The binder covers a surface of a MarR family transcriptional regulator that joins a largely nonpolar helical patch to a more polar stretch of loops and strand. It is an antibody Fv with a heavy chain (HC) and a light chain (LC). All structures and binding outcomes described here are computed predictions, not measurements.

Target sequence: MKYASETINLMAAFPGREFKMIELVRNATGARELTVRERSAARQGVLRVVKTLEEMGQVCCRPSRPGVRNAVTYFWGKCDMQ

Starting design: VH: EVQLVQSGAEVKKPGASVKVSCKASGYTFTNYAMHWVRQAPGQGLEWIGGILPALDFTFYRRKFQGRVTMTADTSTSTVYMELSSLRSEDTAVYYCARKDRDWWEFDYWGQGTLVTVSS VL: DVQVTQSPSSLSASVGDRVTITCRSSESPLYISGKDPLSWYLHKPGKAPQLLIYEASTRASGVPDRFSGSGSGTDFTLTISSLQPEDFATYYCQQHNNTTVTFGQGTKVEIK

This is the structural model for those sequences.
Amino acid sequence: MKYASETINLMAAFPGREFKMIELVRNATGARELTVRERSAARQGVLRVVKTLEEMGQVCCRPSRPGVRNAVTYFWGKCDMQ
Amino acid sequence: EVQLVQSGAEVKKPGASVKVSCKASGYTFTNYAMHWVRQAPGQGLEWIGGILPALDFTFYRRKFQGRVTMTADTSTSTVYMELSSLRSEDTAVYYCARKDRDWWEFDYWGQGTLVTVSS
Amino acid sequence: DVQVTQSPSSLSASVGDRVTITCRSSESPLYISGKDPLSWYLHKPGKAPQLLIYEASTRASGVPDRFSGSGSGTDFTLTISSLQPEDFATYYCQQHNNTTVTFGQGTKVEIK
Repeated sequence: MKYASETINLMAAFPGREFKMIELVRNATGARELTVRERSAARQGVLRVVKTLEEMGQVCCRPSRPGVRNAVTYFWGKCDMQ
Repeated sequence: EVQLVQSGAEVKKPGASVKVSCKASGYTFTNYAMHWVRQAPGQGLEWIGGILPALDFTFYRRKFQGRVTMTADTSTSTVYMELSSLRSEDTAVYYCARKDRDWWEFDYWGQGTLVTVSS
Repeated sequence: DVQVTQSPSSLSASVGDRVTITCRSSESPLYISGKDPLSWYLHKPGKAPQLLIYEASTRASGVPDRFSGSGSGTDFTLTISSLQPEDFATYYCQQHNNTTVTFGQGTKVEIK
């Protein structure tokens, strides 16, 4: 899966660190300046990786601000199962 | 019901390679990591590494880095572990084990595959 | 690297005895909240390991009440309150972190 190695290597190196999607995309694309179209494609590719990892229980997604929809962060680690 | 069925016993000479298979059934194969654990005679359990089949991503214990390769075939729900440059100390029973998504414990194990390395 | 040490390496006991096995890890996992990521397994020759306890103290499904786990942080204990004939086996603790797994050296419980 495209961007899997880049995304996993970053997140697993900093377990528990919360990443925003923009940070993950910059890592996956080598921090290059991207067109709008390139950025959208890269974001979808990285999101696919992160959602797959979440379904496997390896990545947790949480709100970056209380009560704000779509302001989410992701971290390598186990979600609290309380 | 979840089942992990491994390939049969192998006898190898030093310097050869071995490839052990683990066929999974009874669950969504791509939703779980698969790990490999071995036990040499008179020794405890030793973790080798694992694979994320959906992502084709592997991670190995440093001791095995460079000698082990793990692959997955999602069409057959099968994981493979290949160990190269075999030595007598690689004689062991090799297990595949599924990692639980919620607690990260090995909840299901294969039956084990004996690999014997002898001259 | 996390190191996990079990004690004792072996013990001899009779049916009905209370058995205690300890597990100490060199560090607590930094990135797992709310639960201690330590498991206990039973292993008999010729069989796959069997999960007994997870999250330090939770019994796996079908595991008898005589098995209990306790402890937190770096020090953990498995207790068998009244040893039964089927309990003679080797016991392993396992600590997991985000990508790696470490087993203890094992504790062999033998009939006296």

Numbering runs sequentially along each chain, without an antibody scheme. At the start, CDR-H2 lies against the target's helices, while CDR-H3 and the LC loops gather around target Q58, W76 and K78. Each step mutates the working design, the best variant so far, and is compared with it.

## Step 1: LC T99L

LC T99L replaces a CDR-L3 threonine that rests on target W76. Due to this mutation, the predicted interaction is reinforced, and the variant becomes the working design.

Leucine keeps the contact, and its larger nonpolar surface probably suits the indole ring better. Elsewhere, HC L55 gains a backbone hydrogen bond with target M1, LC I32 reaches target G77 and K78, and LC N98 leaves target P15 and W76.

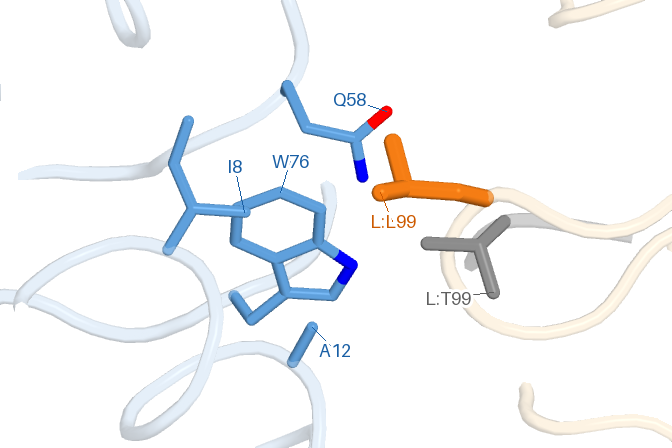
LC T99L near target I8, A12, Q58 and W76, with the old side chain gray, the new one orange and target residues blue. Throughout, dashed lines are the polar contacts of just the one model drawn; only those that persist from model to model count as bonds in the text.

## Step 2: HC N31S, L52A, L55I and W103H

Among the residues replaced, HC L55 sits between target M1, A4, V49, T52 and L53, and HC L52 lies against target M56. HC N31 grazes target E55 and M56, and HC W103 grazes target K78. Incorporating these mutations is predicted to reduce affinity sharply, so the working design stays.

The variant cannot be placed reliably. Shrinking one leucine and reshaping the other may loosen the helical contact, but the effects are not separable here.

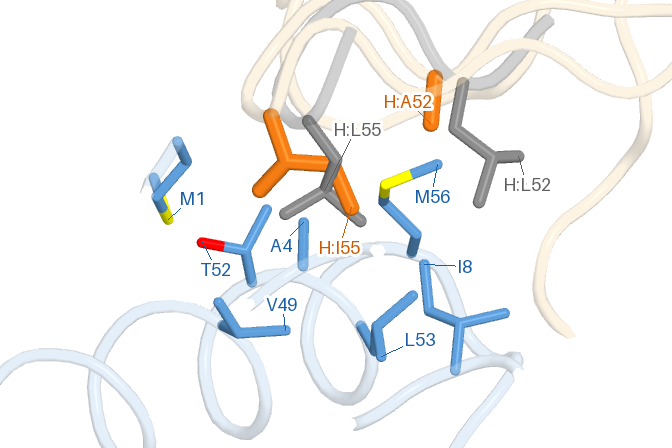
HC L55I and L52A near target M1, A4, V49, L53 and M56.

## Step 3: HC W103E

HC W103E puts an acid in place of a CDR-H3 tryptophan that only brushes target K78. The variant is predicted to bind on par with the working design and is not adopted.

Glutamate also just brushes the lysine, forming no salt bridge. The large ring apparently contributes little in this setting.

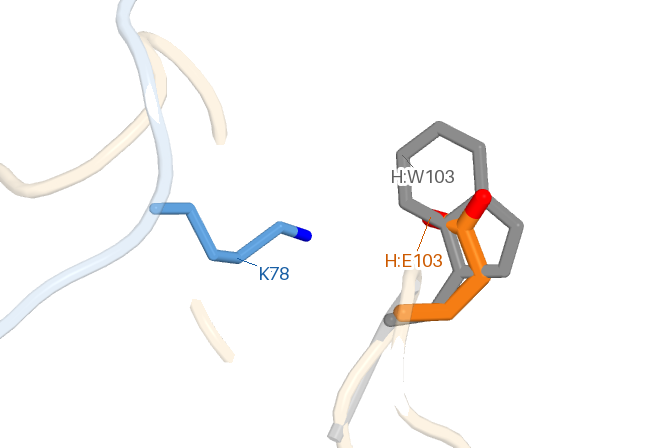
HC W103E beside target K78.

## Step 4: HC Y32W, L52D and L55W with LC I32V

Before mutation, HC L52 and, more lightly, HC Y32 touch target M56. HC L55 occupies its helical pocket, and LC I32 meets target G77 and K78. Due to these changes, the modelled interaction is severely undermined, and none is kept.

No dependable pose emerges. A charge beside methionine and an oversized ring in the pocket are both plausible causes.

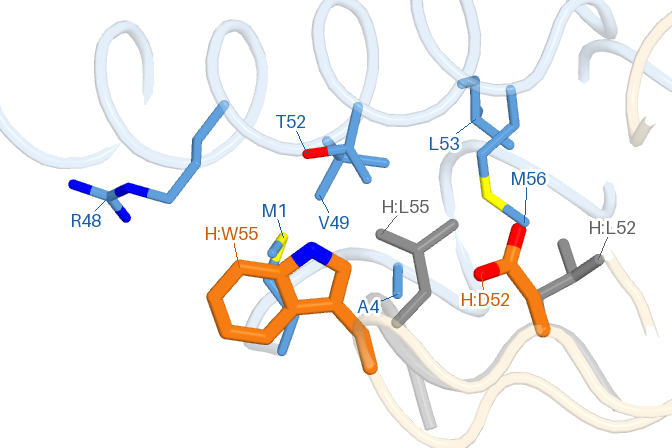
HC L55W and L52D laid onto the earlier design's pose, near target M1, V49, T52, L53 and M56.

## Step 5: HC L52M, L55Y, R101H and D102Q

These mutations replace both leucines on the helical patch and two CDR-H3 residues. HC R101 hydrogen-bonds to the target E55 backbone and leans on target M56, while the HC D102 backbone bonds to target K78. Incorporating the set is expected to reduce affinity greatly, and it is dropped.

The binding geometry is uncertain. Tyrosine may crowd the pocket and histidine lacks arginine's reach, though neither can be singled out.

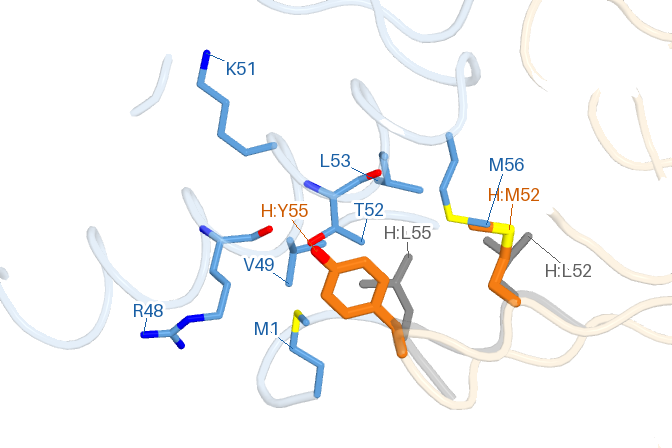
HC L55Y and L52M laid onto the earlier design's pose, near target M1, V49, T52, L53 and M56.

## Step 6: LC S33D

LC S33D alters a CDR-L1 serine that lies against target D80. The variant is predicted to bind far more loosely than the working design, which is retained.

Aspartate leaves target D80 and only skims target K78, consistent with repulsion between the acids. CDR-H3 also suffers: HC D102 loses its bond to target K78, and HC W104 loses its hold on target G57 and Q58.

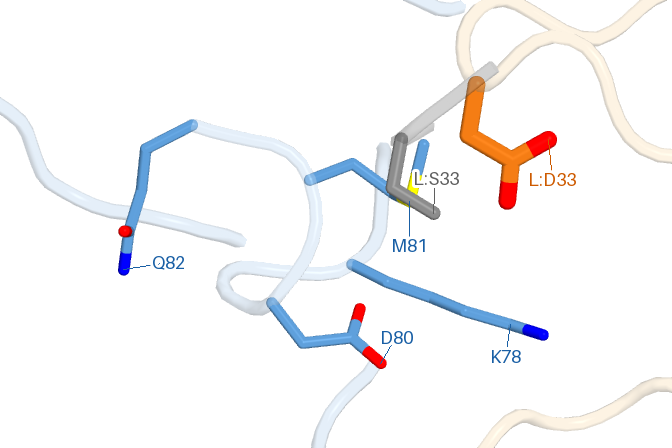
LC S33D near target K78, D80, M81 and Q82.

## Step 7: HC Y32F with LC S33T, N98H and L99I

HC Y32 grazes target M56, while LC S33, N98 and L99 contact target D80, A12 and W76, respectively. Due to their replacement, the predicted interaction is badly weakened, and the variant is set aside.

HC F32 and LC I99 keep their predecessors' contacts, but LC T33 has no stable partner and LC H98 hardly reaches target A12. HC L55 slips off target A4, LC I32 leaves target G77, and HC W104 loses its bond to target G57. Several modest changes in shape may together unsettle the fit.

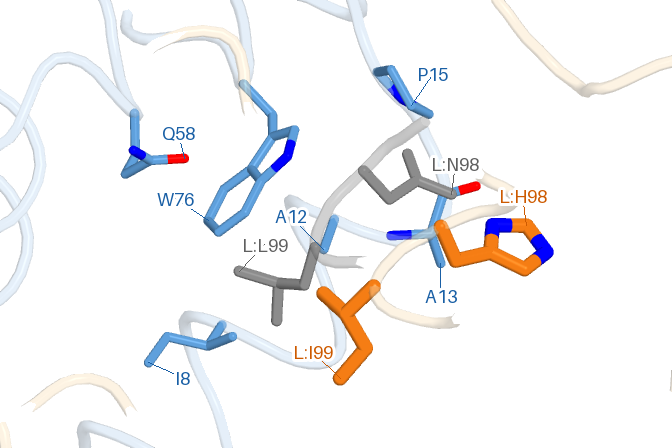
LC N98H and L99I near target A12, P15, Q58 and W76.

## Step 8: HC K99R

HC K99R changes a CDR-H3 lysine that makes no consistent contact with the target. Incorporating it is predicted to boost affinity, and it joins the working design.

Arginine hydrogen-bonds to target Q58, probably helped by its longer reach and additional donors. New bonds also link the HC W103 backbone to target K78 and LC N98 to target W76, while LC I32 shifts from target G77 and K78 to F75.

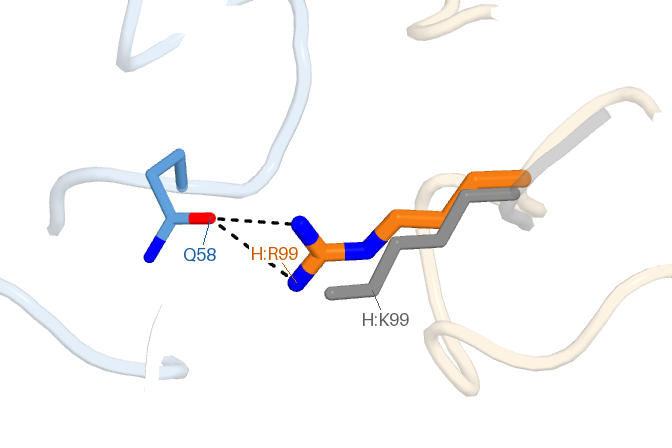
HC K99R beside target Q58.

## Step 9: HC F57M

HC F57M removes a CDR-H2 ring that covers target S5 and I8. Predicted binding is much looser than for the working design, so phenylalanine stays.

This single mutation leaves the complex without a reliable pose. Methionine is also hydrophobic, which suggests that the ring's flat, rigid shape matters against this helix.

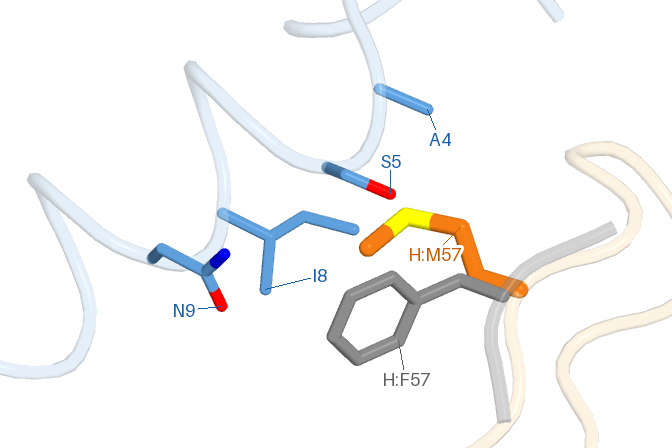
HC F57M laid onto the earlier design's pose, near target A4, S5, I8 and N9.

## Step 10: HC L55I

HC L55I, now made alone, alters the leucine that nestles among target M1, A4, V49, T52 and L53 and shares a backbone hydrogen bond with M1. Due to this mutation, the computed interaction is strongly undermined, and leucine is retained.

Isoleucine picks up target I8 but loses A4, V49 and the backbone bond. Branching closer to the main chain apparently fits the pocket poorly, even at equal size. This mutation could account for much of the result in step 2.

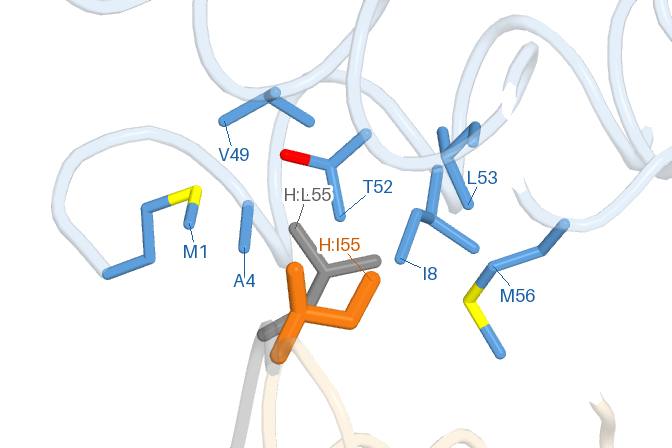
HC L55I among target M1, A4, I8, V49, T52 and L53.

## Step 11: HC N31R, W103H and W104Q with LC N98G

Of the residues replaced, HC W104 bonds to the target G57 backbone and covers target Q58, G77 and K78. The HC W103 backbone bonds to target K78, HC N31 grazes target E55 and M56, and LC N98 touches and bonds to target W76. Incorporating the mutations is predicted to raise affinity, and all four are carried forward.

HC Q104 hydrogen-bonds to target Q58 and the M56 backbone, HC H103 to target K78, and the LC G98 backbone to target Q58. HC R31 remains peripheral. LC Y31 reaches target G77 and the LC N97 backbone bonds to target W76, although HC R99 loses its bond to target Q58. Smaller residues may let the loops settle onto this polar surface, but the credit belongs to the set.

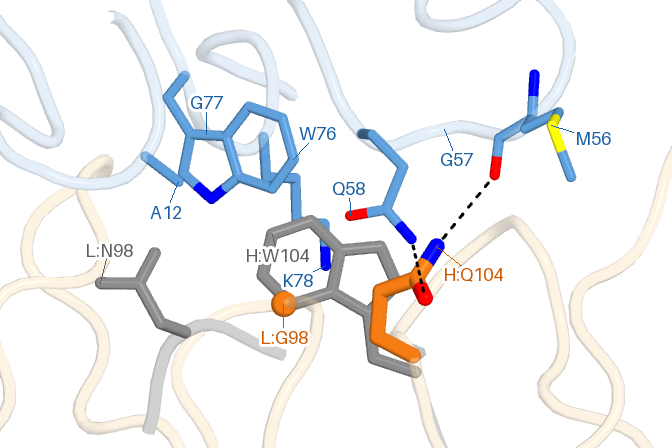
HC W104Q and LC N98G near target M56, G57, Q58, W76 and K78.

## Step 12: HC Q104T

HC Q104T shortens the glutamine that bridges target Q58 and the M56 backbone. The variant is predicted to bind more loosely than the working design and is not kept.

Threonine makes no lasting contact, presumably because it cannot span the gap. The bonds from HC H103 and LC N97 also disappear. New contacts from LC G98 to target W76, and from LC L99 to target I8 and A12, do not appear to compensate.

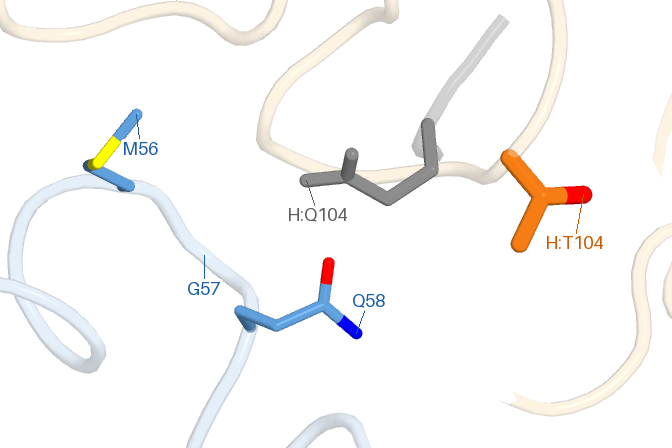
HC Q104T near target M56, G57 and Q58.

## Step 13: LC E55Y

LC E55Y replaces the CDR-L2 glutamate that forms a salt bridge with target K78. The predicted strength of the interaction is essentially undisturbed by this mutation, and the working design stands.

Tyrosine only skims target K78, which trades its hydrogen bond with HC H103 for one with the HC R101 backbone. The salt bridge seems dispensable, perhaps because the lysine has alternative partners.

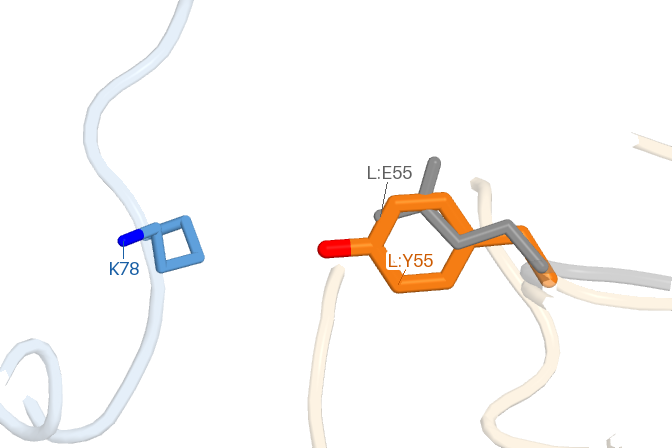
LC E55Y beside target K78.

## Step 14: HC A33L

HC A33L enlarges a CDR-H1 alanine in faint contact with target M56. Incorporating it is expected to cut affinity steeply, so alanine remains.

Leucine reaches target Q58, and other HC residues gain contacts with target M56 and G57. However, HC L55 loses target A4 and V49 and its bond with target M1. The added bulk may lever CDR-H2 partly out of its pocket.

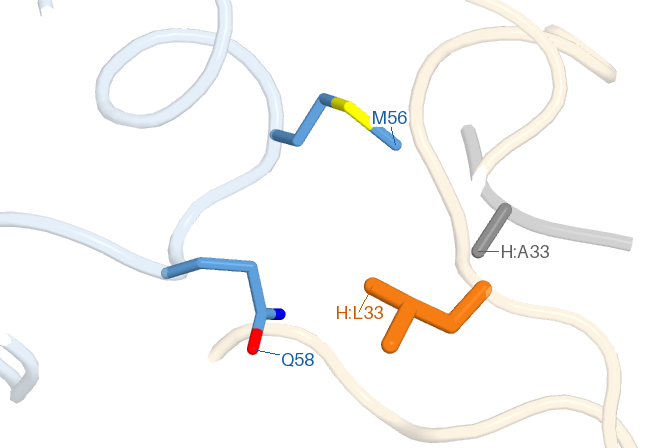
HC A33L near target M56 and Q58.

## Step 15: HC L55D

HC L55D puts aspartate where leucine contacts target M1, A4, V49, T52 and L53. The variant is modelled as a far looser binder than the working design and is discarded.

No trustworthy pose is obtained. Burying a carboxylate among mostly nonpolar side chains, with no countercharge, is probably too costly.

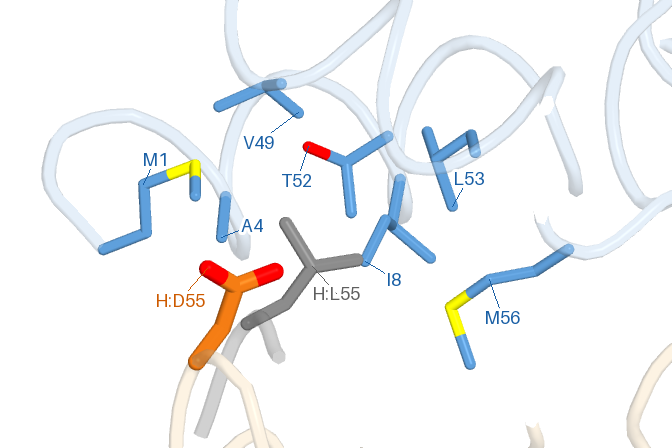
HC L55D laid onto the earlier design's pose, among target M1, A4, V49, T52 and L53.

## Step 16: HC R101M

HC R101M replaces the arginine that bonds to the target E55 backbone and lies along target M56. Due to this mutation, the predicted interaction is greatly weakened, and arginine is kept.

Methionine touches target M56 and Q58 but cannot donate the hydrogen bond. HC Q104 loses its bond to target M56, and the LC loses contacts with target W76 and G77. Although HC R31 takes over the bond to target E55, HC R101 seems needed to position CDR-H3.

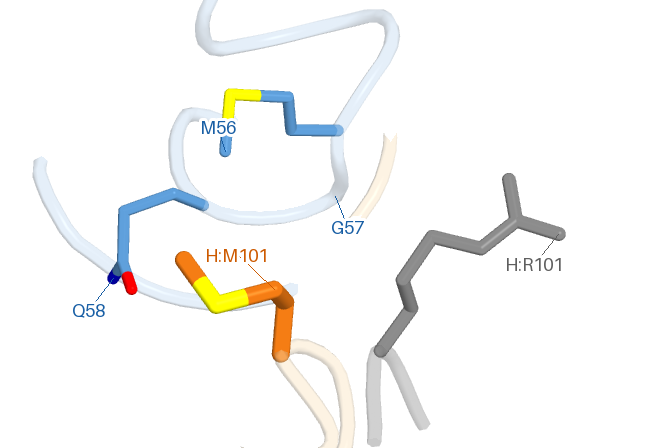
HC R101M with the old binder laid onto the new pose, near target M56, G57 and Q58.

## The final design and the target's preferences

The best design overall comes from step 11 and carries HC N31R, K99R, W103H and W104Q with LC N98G and T99L. It is predicted to bind far better than the start, and its interface is modelled with confidence.

Final design: VH: EVQLVQSGAEVKKPGASVKVSCKASGYTFTRYAMHWVRQAPGQGLEWIGGILPALDFTFYRRKFQGRVTMTADTSTSTVYMELSSLRSEDTAVYYCARRDRDHQEFDYWGQGTLVTVSS VL: DVQVTQSPSSLSASVGDRVTITCRSSESPLYISGKDPLSWYLHKPGKAPQLLIYEASTRASGVPDRFSGSGSGTDFTLTISSLQPEDFATYYCQQHNGLTVTFGQGTKVEIK

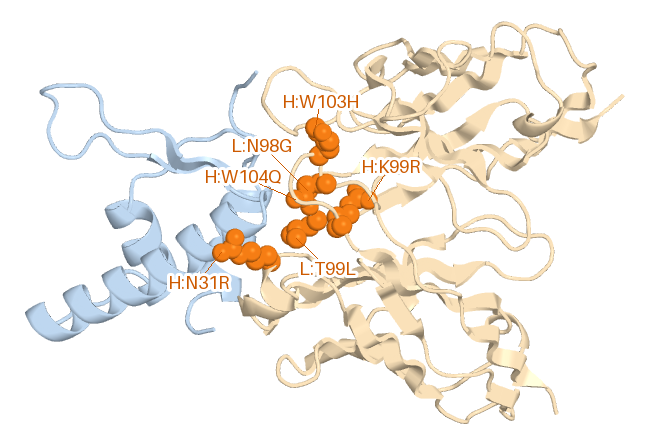
The whole final complex, with the target pale blue, the binder pale orange and side chains that differ from the start as orange spheres.

On the helical patch, the predictions favor precisely shaped hydrophobic residues: leucine at HC 55 in the pocket formed by target M1, A4, V49, T52 and L53, and phenylalanine at HC 57 over target S5 and I8. HC L52 covers target M56, though it is never varied alone.

Along the target's loops and strand, they favor hydrogen bonding. Arginine at HC 101 and glutamine at HC 104 reach the backbone of target E55 and M56, respectively, and the glutamine also engages target Q58. Arginine is preferred to lysine at HC 99, although its bond does not persist. Leucine at LC 99 suits target W76, while HC H103 and LC G98 are supported only as part of a set. HC 103 and LC 55, both beside target K78, tolerate the single mutations tried.

The predictions disfavor an acid or early branching at HC 55, loss of the ring at HC 57, bulk at HC 33, an acid facing target D80, and side chains at HC 101 or 104 that cannot hydrogen-bond to the target's backbone.